# Fitting a nanobody to a DUF1330 domain-containing protein

How does a binder cover a surface where hydrophobic side chains lie beside acidic ones? Hydrocarbon benefits from leaving water, while a carboxylate gives up its water reluctantly unless it finds a polar partner. That is the problem posed by our target, a DUF1330 domain-containing protein from Mycobacteriaceae.

The target sequence: MTELPDISGALNDFPADAPVQMVNLLKFKEPDGLDSYLQYGAGVAPLLERAGAKVRYGGSMPAVLLGEEAKPWWDVILIVEYPTPAAFLEMVTSEEYAAVHVHRAAALERGELIATSNWPLTA

The starting nanobody: QVQLQESGGGLVQAGGSLRLSCAVSGSDVGFFREDWYRQAPGKQRELVASLILRRSTKYADSVKGRFTITRDNAKNTVYLQMNSLKPEDTAVYYCHALQMVFSSPSWTEQYWGQGTQVTVSS

Predicted starting complex, target first:
């Protein structure tokens, strides 16, 4: 897992006063990884609320219909919106987050956390 | 409203087979795990088989190689094929499902069937 200090540099070019969408691509350890991830979910939910974050999309059972890869490597996608990059960084660098993050680490065979800056759907 | 209803239990001689069915009524949107549990008299309910994200399976050691969990998505029905049955498989078998609901505490809701009796005679 990538160390937390590397994360802040990656967000320096994002608009500071606009939402950021965090794309989580998750592959769970078999057979109990998803259960461990839900333990993380229970612990992180109040931190997400405090940060003003919202789960915007959750999906499973990915299938490649068009593309260069034969199969998706991940089991689940979650898109979590934070009101600003600073709100995300404050949460993930907190001691409260460190205490629950161990369950996320225990859950995943492989994970990617990818920040994106939104393209507005409306003016 | 989601409801789970088991069927297919009964009396069978040791070495025989049964297939349990769990019909899911209502929406199965957000289901991420579907399970069979069993409870023998005087014992705690134990996990027998899980279907995880409709792709991965998990089995209790005591049933590996004899039981198979499958799903018919068109019929919205979960099955437990039980082969080479032993008297120790005698129990009430319960269908169970977990649903992802991000607005719920702990992000999950769960559902249980009423159970179906399986009795394996010597």
């Amino acid at each position: 897992m990538t160390e937390l200090p590397d994360i802040s540099g990656a967000l320096n070019d994002f608009p500071a006063d606009a939402p950021v969408q965090m794309v989580n691509l998750l592959k769970f350890k078999e057979p109990d990884g998803l259960d461990s991830y839900l333990q993380y979910g229970a612990g992180v939910a109040p931190l997400l609320e405090r940060a003003g974050a919202k789960v915007r999309y959750g999906g499973s059972m990915p299938a490649v219909l068009l593309g260069e890869e034969a199969k998706p490597w991940w089991d689940v996608i979650l898109i979590v919106e934070y009101p600003t990059p600073a709100a995300f960084l404050e949460m993930v660098t907190s001691e409260e987050y460190a205490a629950v993050h161990v369950h996320r680490a225990a859950a995943l065979e492989r994970g990617e956390l990818i920040a994106t800056s939104n393209w507005p759907l409306t003016a | 409203q989601v409801q789970l209803q088991e069927s297919g239990g009964g009396l069978v001689q040791a070495g025989g087979s049964l297939r349990l069915s769990c019909a899911v009524s209502g929406s199965d949107v957000g289901f991420f795990r579907e399970d069979w549990y069993r409870q023998a008299p005087g014992k705690q309910r134990e996990l027998v088989a899980s279907l995880i994200l409709r792709r991965s399976t998990k089995y209790a050691d005591s049933v590996k190689g004899r039981f198979t969990i499958t799903r018919d998505n068109a019929k919205n029905t979960v099955y437990l094929q039980m082969n080479s049955l032993k008297p120790e498989d005698t129990a009430v078998y319960y269908c169970h499902a977990l649903q992802m609901v991000f607005s719920s505490p702990s992000w999950t809701e769960q559902y249980w069937g009423q159970g179906t009796q399986v009795t394996v005679s010597s």

Every structure and outcome here is predicted, and none is measured. Numbering runs sequentially along each chain, without an antibody scheme.

At the start, the binder's CDR1 meets the target helix bearing Leu34, Asp35 and Leu38. CDR2 lies by the target's Glu30–Asp32 loop and nearby strands, while CDR3 covers a hydrophobic patch of helix and strand. Each variant is made from, and compared with, the best design so far, which we call the baseline.

## F102L and S106R

Would F102L with S106R disrupt binding? Yes, predicted binding suffers. In CDR3, Leu102 still meets the target's Val55 and Leu78, but offers less surface than phenylalanine. Arg106 only grazes the target's Leu38 and Ala42, as serine grazes Ala42. Either the lost ring or the added charge could be responsible, and neither is kept.

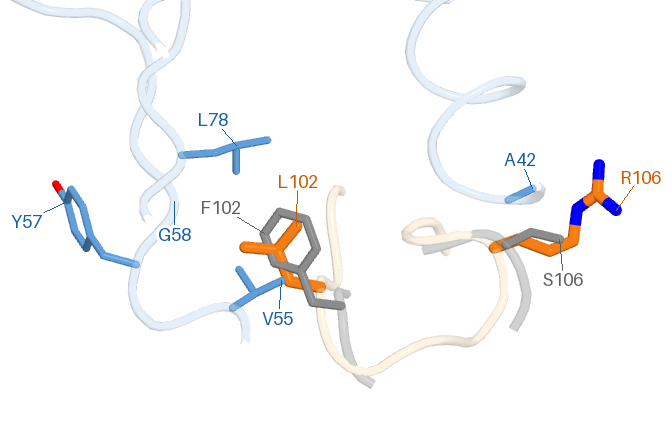
F102L and S106R near target Ala42, Val55 and Leu78, with old side chains gray, new ones orange and target residues blue. Each close-up shows one of several predicted models, with close polar atoms joined by dashes; only those that persist from model to model count as bonds in the text.

## L53I, S56E and T108G

Do L53I, S56E and T108G give the target a stronger partner? No, a weaker one is predicted. In CDR2, Ile53 keeps the target's Asp75 but trades Phe28, Leu34 and Val76 for Met61. Glu56 pairs with the target's Lys27, yet replaces a hydrogen bond to its Glu30 with like-charge repulsion. CDR3's Gly108 scarcely reaches target Leu38. The whole pose shifts, so blame is hard to assign, and the baseline stays.

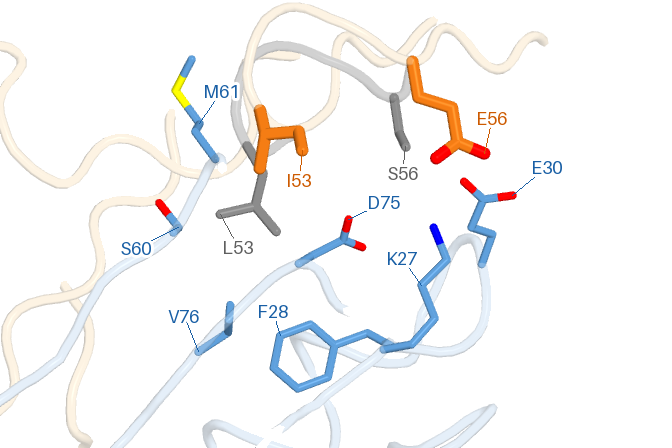
L53I and S56E near target Lys27, Phe28, Glu30 and Met61.

## R33H

Is the R33H variant worse at binding? Yes, it is modelled as worse. CDR1's Arg33 forms a salt bridge with the target's Asp35, whereas histidine, usually neutral, offers only a hydrogen bond. Charge probably matters here, and arginine stays.

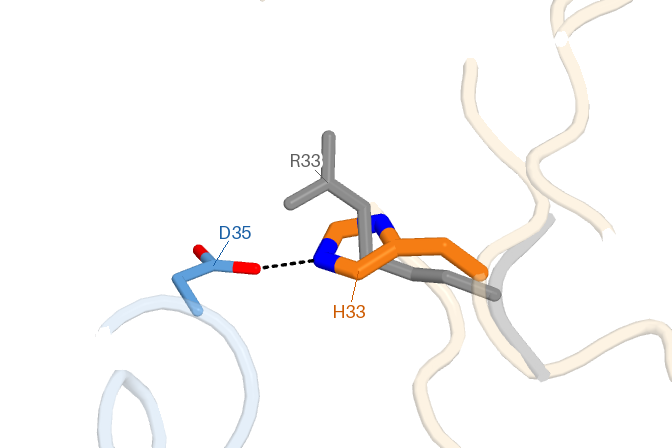
R33H beside target Asp35.

## F32Q and I52F

How does the variant with F32Q and I52F stack up against the baseline? Ahead of it in predicted binding. Where CDR2's Ile52 only brushes the target, Phe52 rests against its Pro31, Asp32, Leu34 and Asp35. In CDR1, Gln32 exchanges packing on target Leu34 and Leu38 for a hydrogen bond to Ser60. The binder's Arg55 also gains a salt bridge to target Glu30. The broad ring plausibly helps, but the mutations arrive together, and both carry forward.

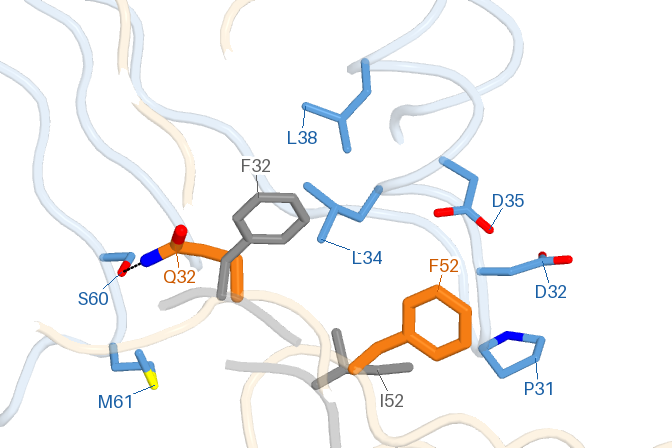
I52F and F32Q near target Pro31, Asp32, Leu34, Asp35 and Ser60.

## K58N

Is binding lower or higher after K58N? Much lower, by prediction. CDR2's Lys58 forms a salt bridge with the target's Asp32, while the shorter, neutral asparagine settles against Pro31. The binder's Phe52 also slips off target Pro31, Asp32 and Asp35 toward Phe28, which may compound the loss. We keep lysine.

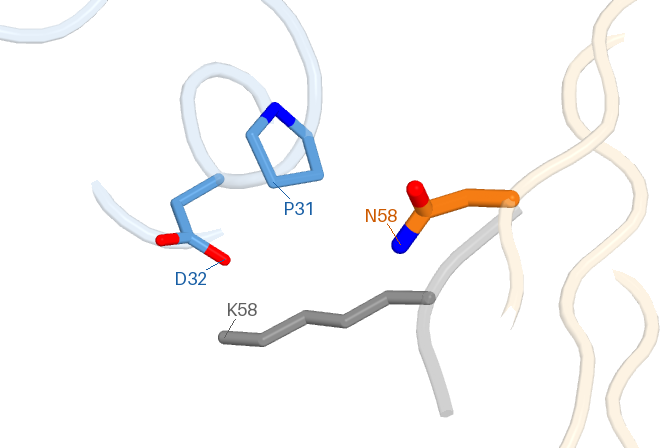
K58N beside target Pro31 and Asp32.

## K58E

Is K58E a favourable change? No, it is computed to be unfavourable. Glu58 lies against the target's Pro31 and puts a negative charge near its Asp32. Attraction presumably turns to repulsion, and the baseline stands.

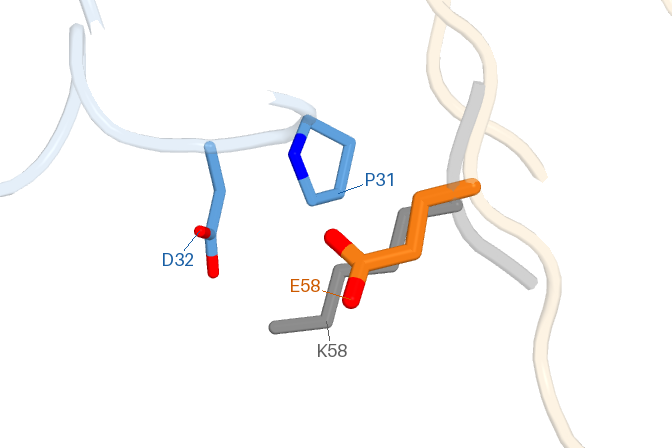
K58E beside target Pro31 and Asp32.

## P105E

Would P105E disrupt binding? No, predicted binding looks undisturbed. CDR3's Pro105 only skims the target's Ala42 and Ala45, and glutamate finds no lasting contact. The binder's Trp107 leaves target Ala45 at little apparent cost. Proline stays.

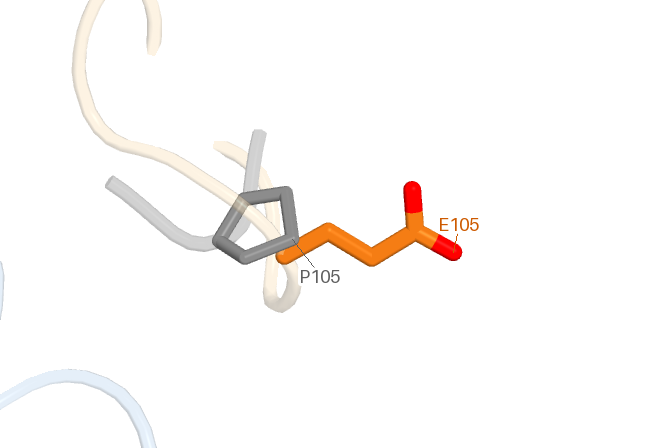
P105E, with no target residue close enough to draw.

## L98T and S103V

Do L98T and S103V make a stronger partner? No, a weaker one is expected. In CDR3, the smaller Thr98 loses most of leucine's contact with target Leu38, while neither side chain at 103 holds the target. The binder's Gln32 also loses target Ser60, and its Trp107 loses target Tyr37. These losses may add up, and the pair is dropped.

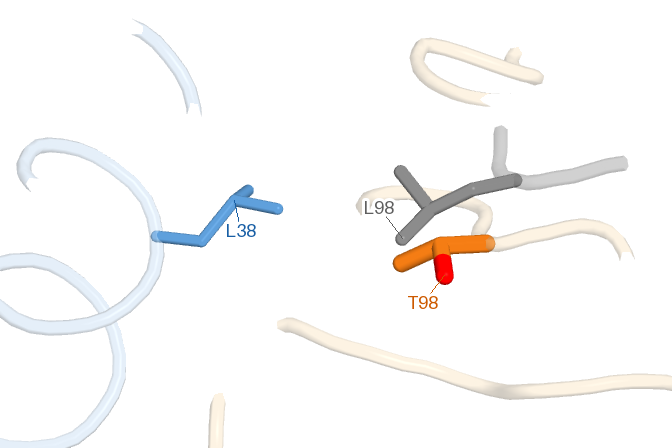
L98T beside target Leu38.

## Q32P, R33K and L98T

Is the variant with Q32P, R33K and L98T worse at binding? No, it is predicted to be better. Lys33 preserves the salt bridge to target Asp35. Pro32 gives up the hydrogen bond to target Ser60 and merely brushes Leu34, and Thr98 again hardly reaches target Leu38.

Where might the gain come from? The binder's Leu53, Ser106 and Trp107 pick up the target's Leu34, Ala42 and Val55, respectively, and its Arg55 no longer crowds the target's positive Lys27. The loops may simply sit better, though no single mutation can take credit. All three enter the baseline.

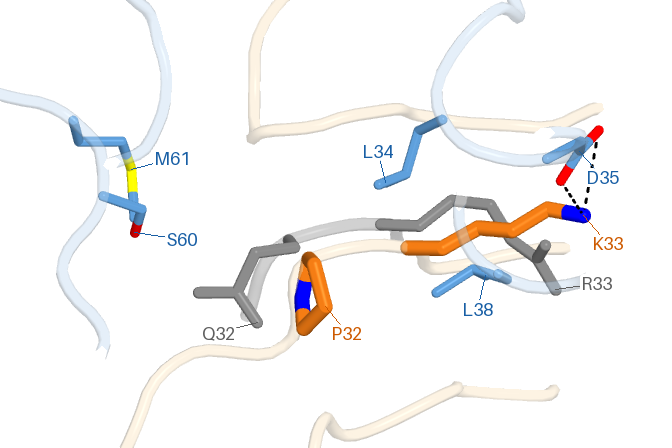
R33K and Q32P near target Leu34, Asp35 and Ser60.

## R55N and F102I

How does R55N with F102I compare with the baseline? Far behind it in modelled binding. In CDR2, Asn55 loses arginine's salt bridges to the target's Glu30 and Asp75. In CDR3, Ile102 keeps target Val55 but loses Leu78. Charge pairing and hydrophobic packing diminish together, so both may contribute, and neither mutation is kept.

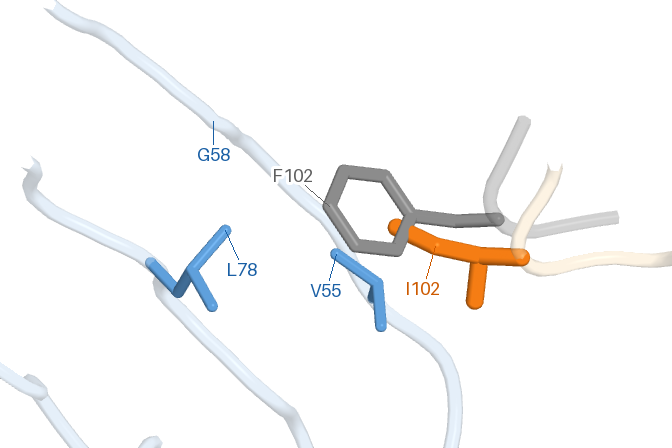
F102I near target Val55, Gly58 and Leu78.

## K58N on the current baseline

Is binding lower or higher after K58N in this setting? Lower again, the prediction says. Asparagine retains contact with the target's Pro31 but loses Asp32, which again points to the salt bridge. Lysine remains.

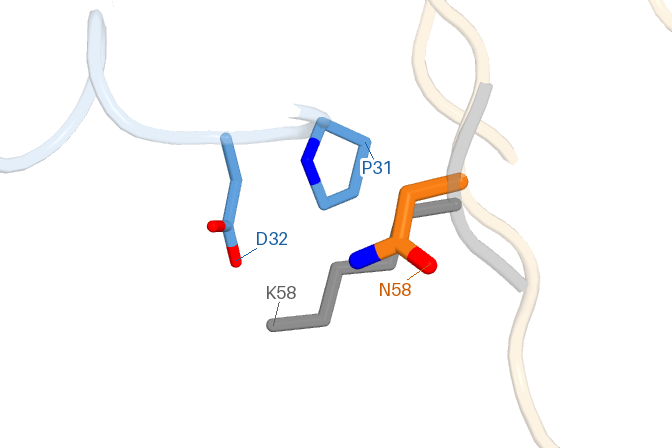
K58N next to target Pro31 and Asp32.

## L53V

Is L53V favourable for binding? No, it is predicted to be strongly unfavourable. CDR2's Leu53 nestles against the target's Phe28, Leu34 and Asp75. Valine is shorter and, like the earlier isoleucine, branches next to the backbone, so it may fit poorly. This variant cannot be placed reliably on the target, leaving that explanation tentative. Leucine stays.

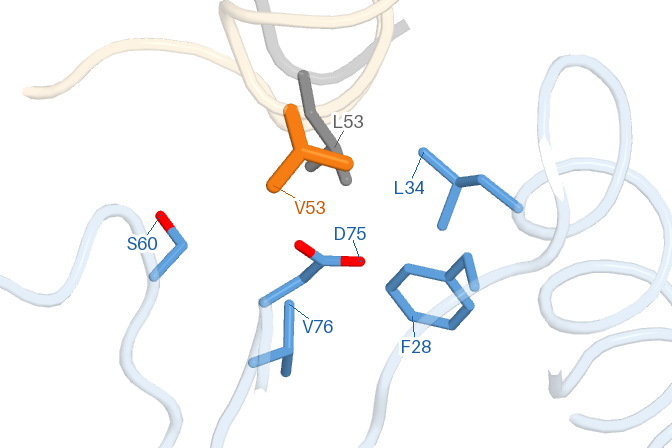
L53V with target Phe28, Leu34 and Asp75.

## G30N

Would G30N disrupt binding? No, it enhances predicted binding. CDR1's Gly30 has no lasting contact, whereas asparagine hydrogen-bonds to the target's Ser60. Adding a polar partner without losing other contacts probably explains the gain, and Asn30 joins the baseline.

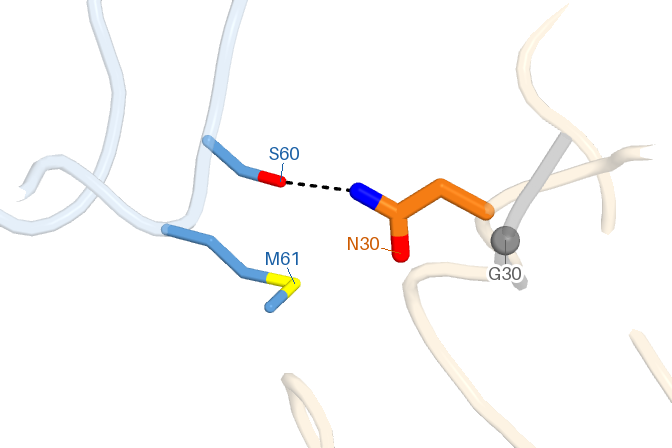
G30N near target Ser60 and Met61.

## K58N and M100F

Do K58N and M100F give the target a stronger partner? No, a weaker one, as computed. CDR3's Phe100 rests on target Leu38 just as methionine does, while Asn58 again forfeits the salt bridge to target Asp32. K58N alone could account for this, so the ring's effect remains unknown. Neither is kept.

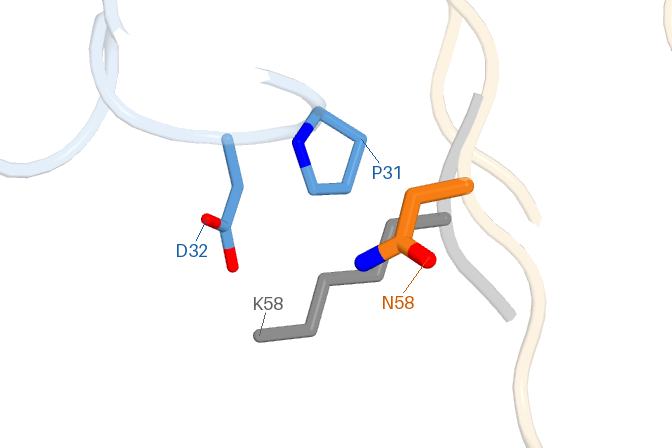
K58N with target Pro31 and Asp32.

## S103V

Is the S103V variant worse at binding? No, the predictions are comparable. Neither side chain at this CDR3 position makes steady contact, and serine stays. This hints that L98T drove the earlier loss with S103V, although the baseline has since changed.

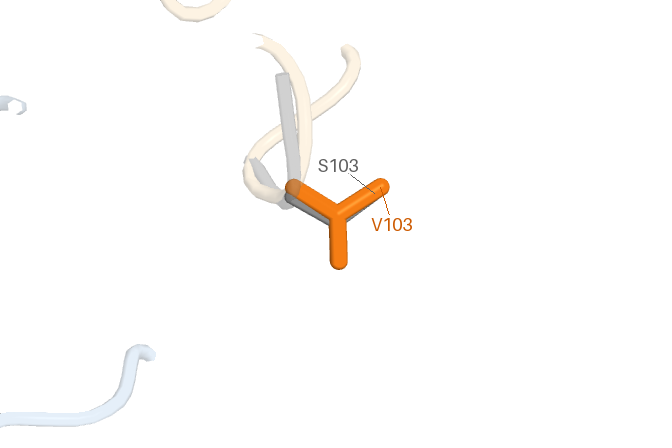
S103V, with no target residue near enough to show.

## F52W and S56R

How does F52W with S56R stack up? Far behind the baseline in expected binding. Trp52 loses the target's Asp35. Arg56 replaces serine's hydrogen bond to target Glu30 with salt bridges to Glu30 and Asp75, and bonds to the backbone of target Phe28. Meanwhile, the binder's Arg55 loses target Asp75, and its Leu53 loses target Leu34. Perhaps the larger residues crowd CDR2 and the arginines compete. Both mutations are dropped.

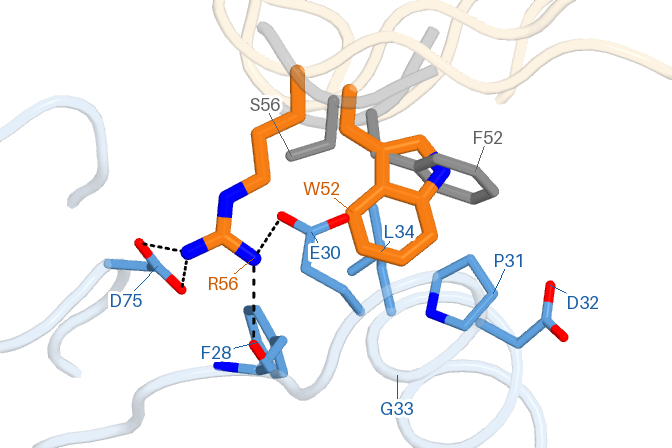
F52W and S56R near target Phe28, Glu30, Pro31, Leu34 and Asp75.

## F52I and K58Y

Is binding lower or higher after F52I and K58Y? Much lower, as modelled. Of phenylalanine's target contacts, Ile52 keeps only Leu34. Tyr58 leans on target Pro31 but cannot supply a salt bridge to Asp32. Both losses probably count, and the baseline holds.

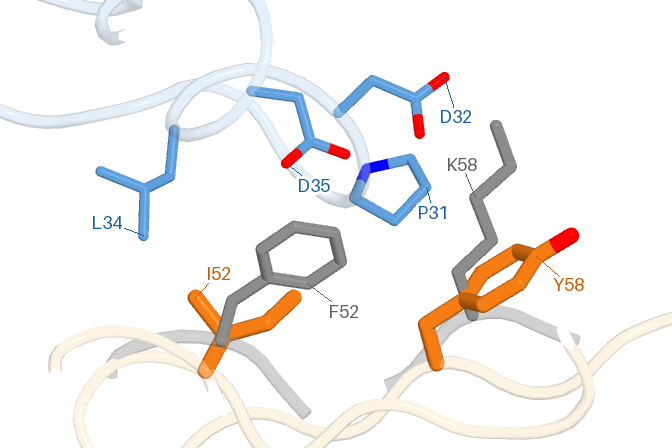
F52I and K58Y near target Pro31, Asp32, Leu34 and Asp35.

## What this target wants

The best design carries G30N, F32P, R33K, I52F and L98T relative to the start. It is predicted to bind far better, with a confidently modelled interface.

Its sequence: QVQLQESGGGLVQAGGSLRLSCAVSGSDVNFPKEDWYRQAPGKQRELVASLFLRRSTKYADSVKGRFTITRDNAKNTVYLQMNSLKPEDTAVYYCHATQMVFSSPSWTEQYWGQGTQVTVSS

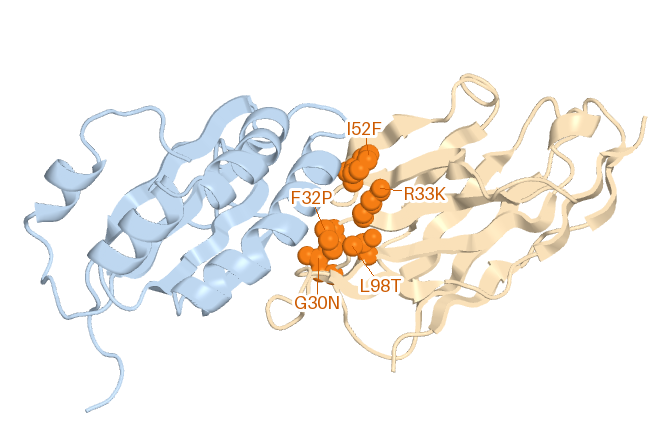
The final complex, with the target pale blue, the binder pale orange and side chains that differ from the start as orange spheres.

The predictions favour positive charges matched to particular target acids: binder Lys33 to Asp35, binder Arg55 to Glu30 and Asp75, and, most thoroughly tested, binder Lys58 to Asp32. The binder's small polar Asn30 and Ser56 supply hydrogen bonds to the target's Ser60 and Glu30.

For packing, the favoured binder has phenylalanine at 52 and leucine at 53, both by the target's Leu34. In CDR3, Met100 covers target Leu38, while aromatic Phe102 and Trp107 cover the patch around target Val55 and Leu78, although Trp107 itself is never varied. The mutations tried alone at binder positions 103 and 105 make little difference.

The predictions argue against removing the binder's charge at 33 or 58, or putting a β-branched residue at 53. With less certainty, because these mutations come in combinations, they also disfavour losing Arg55, giving up the ring at 52 or 102, and enlarging 52 and 56 together.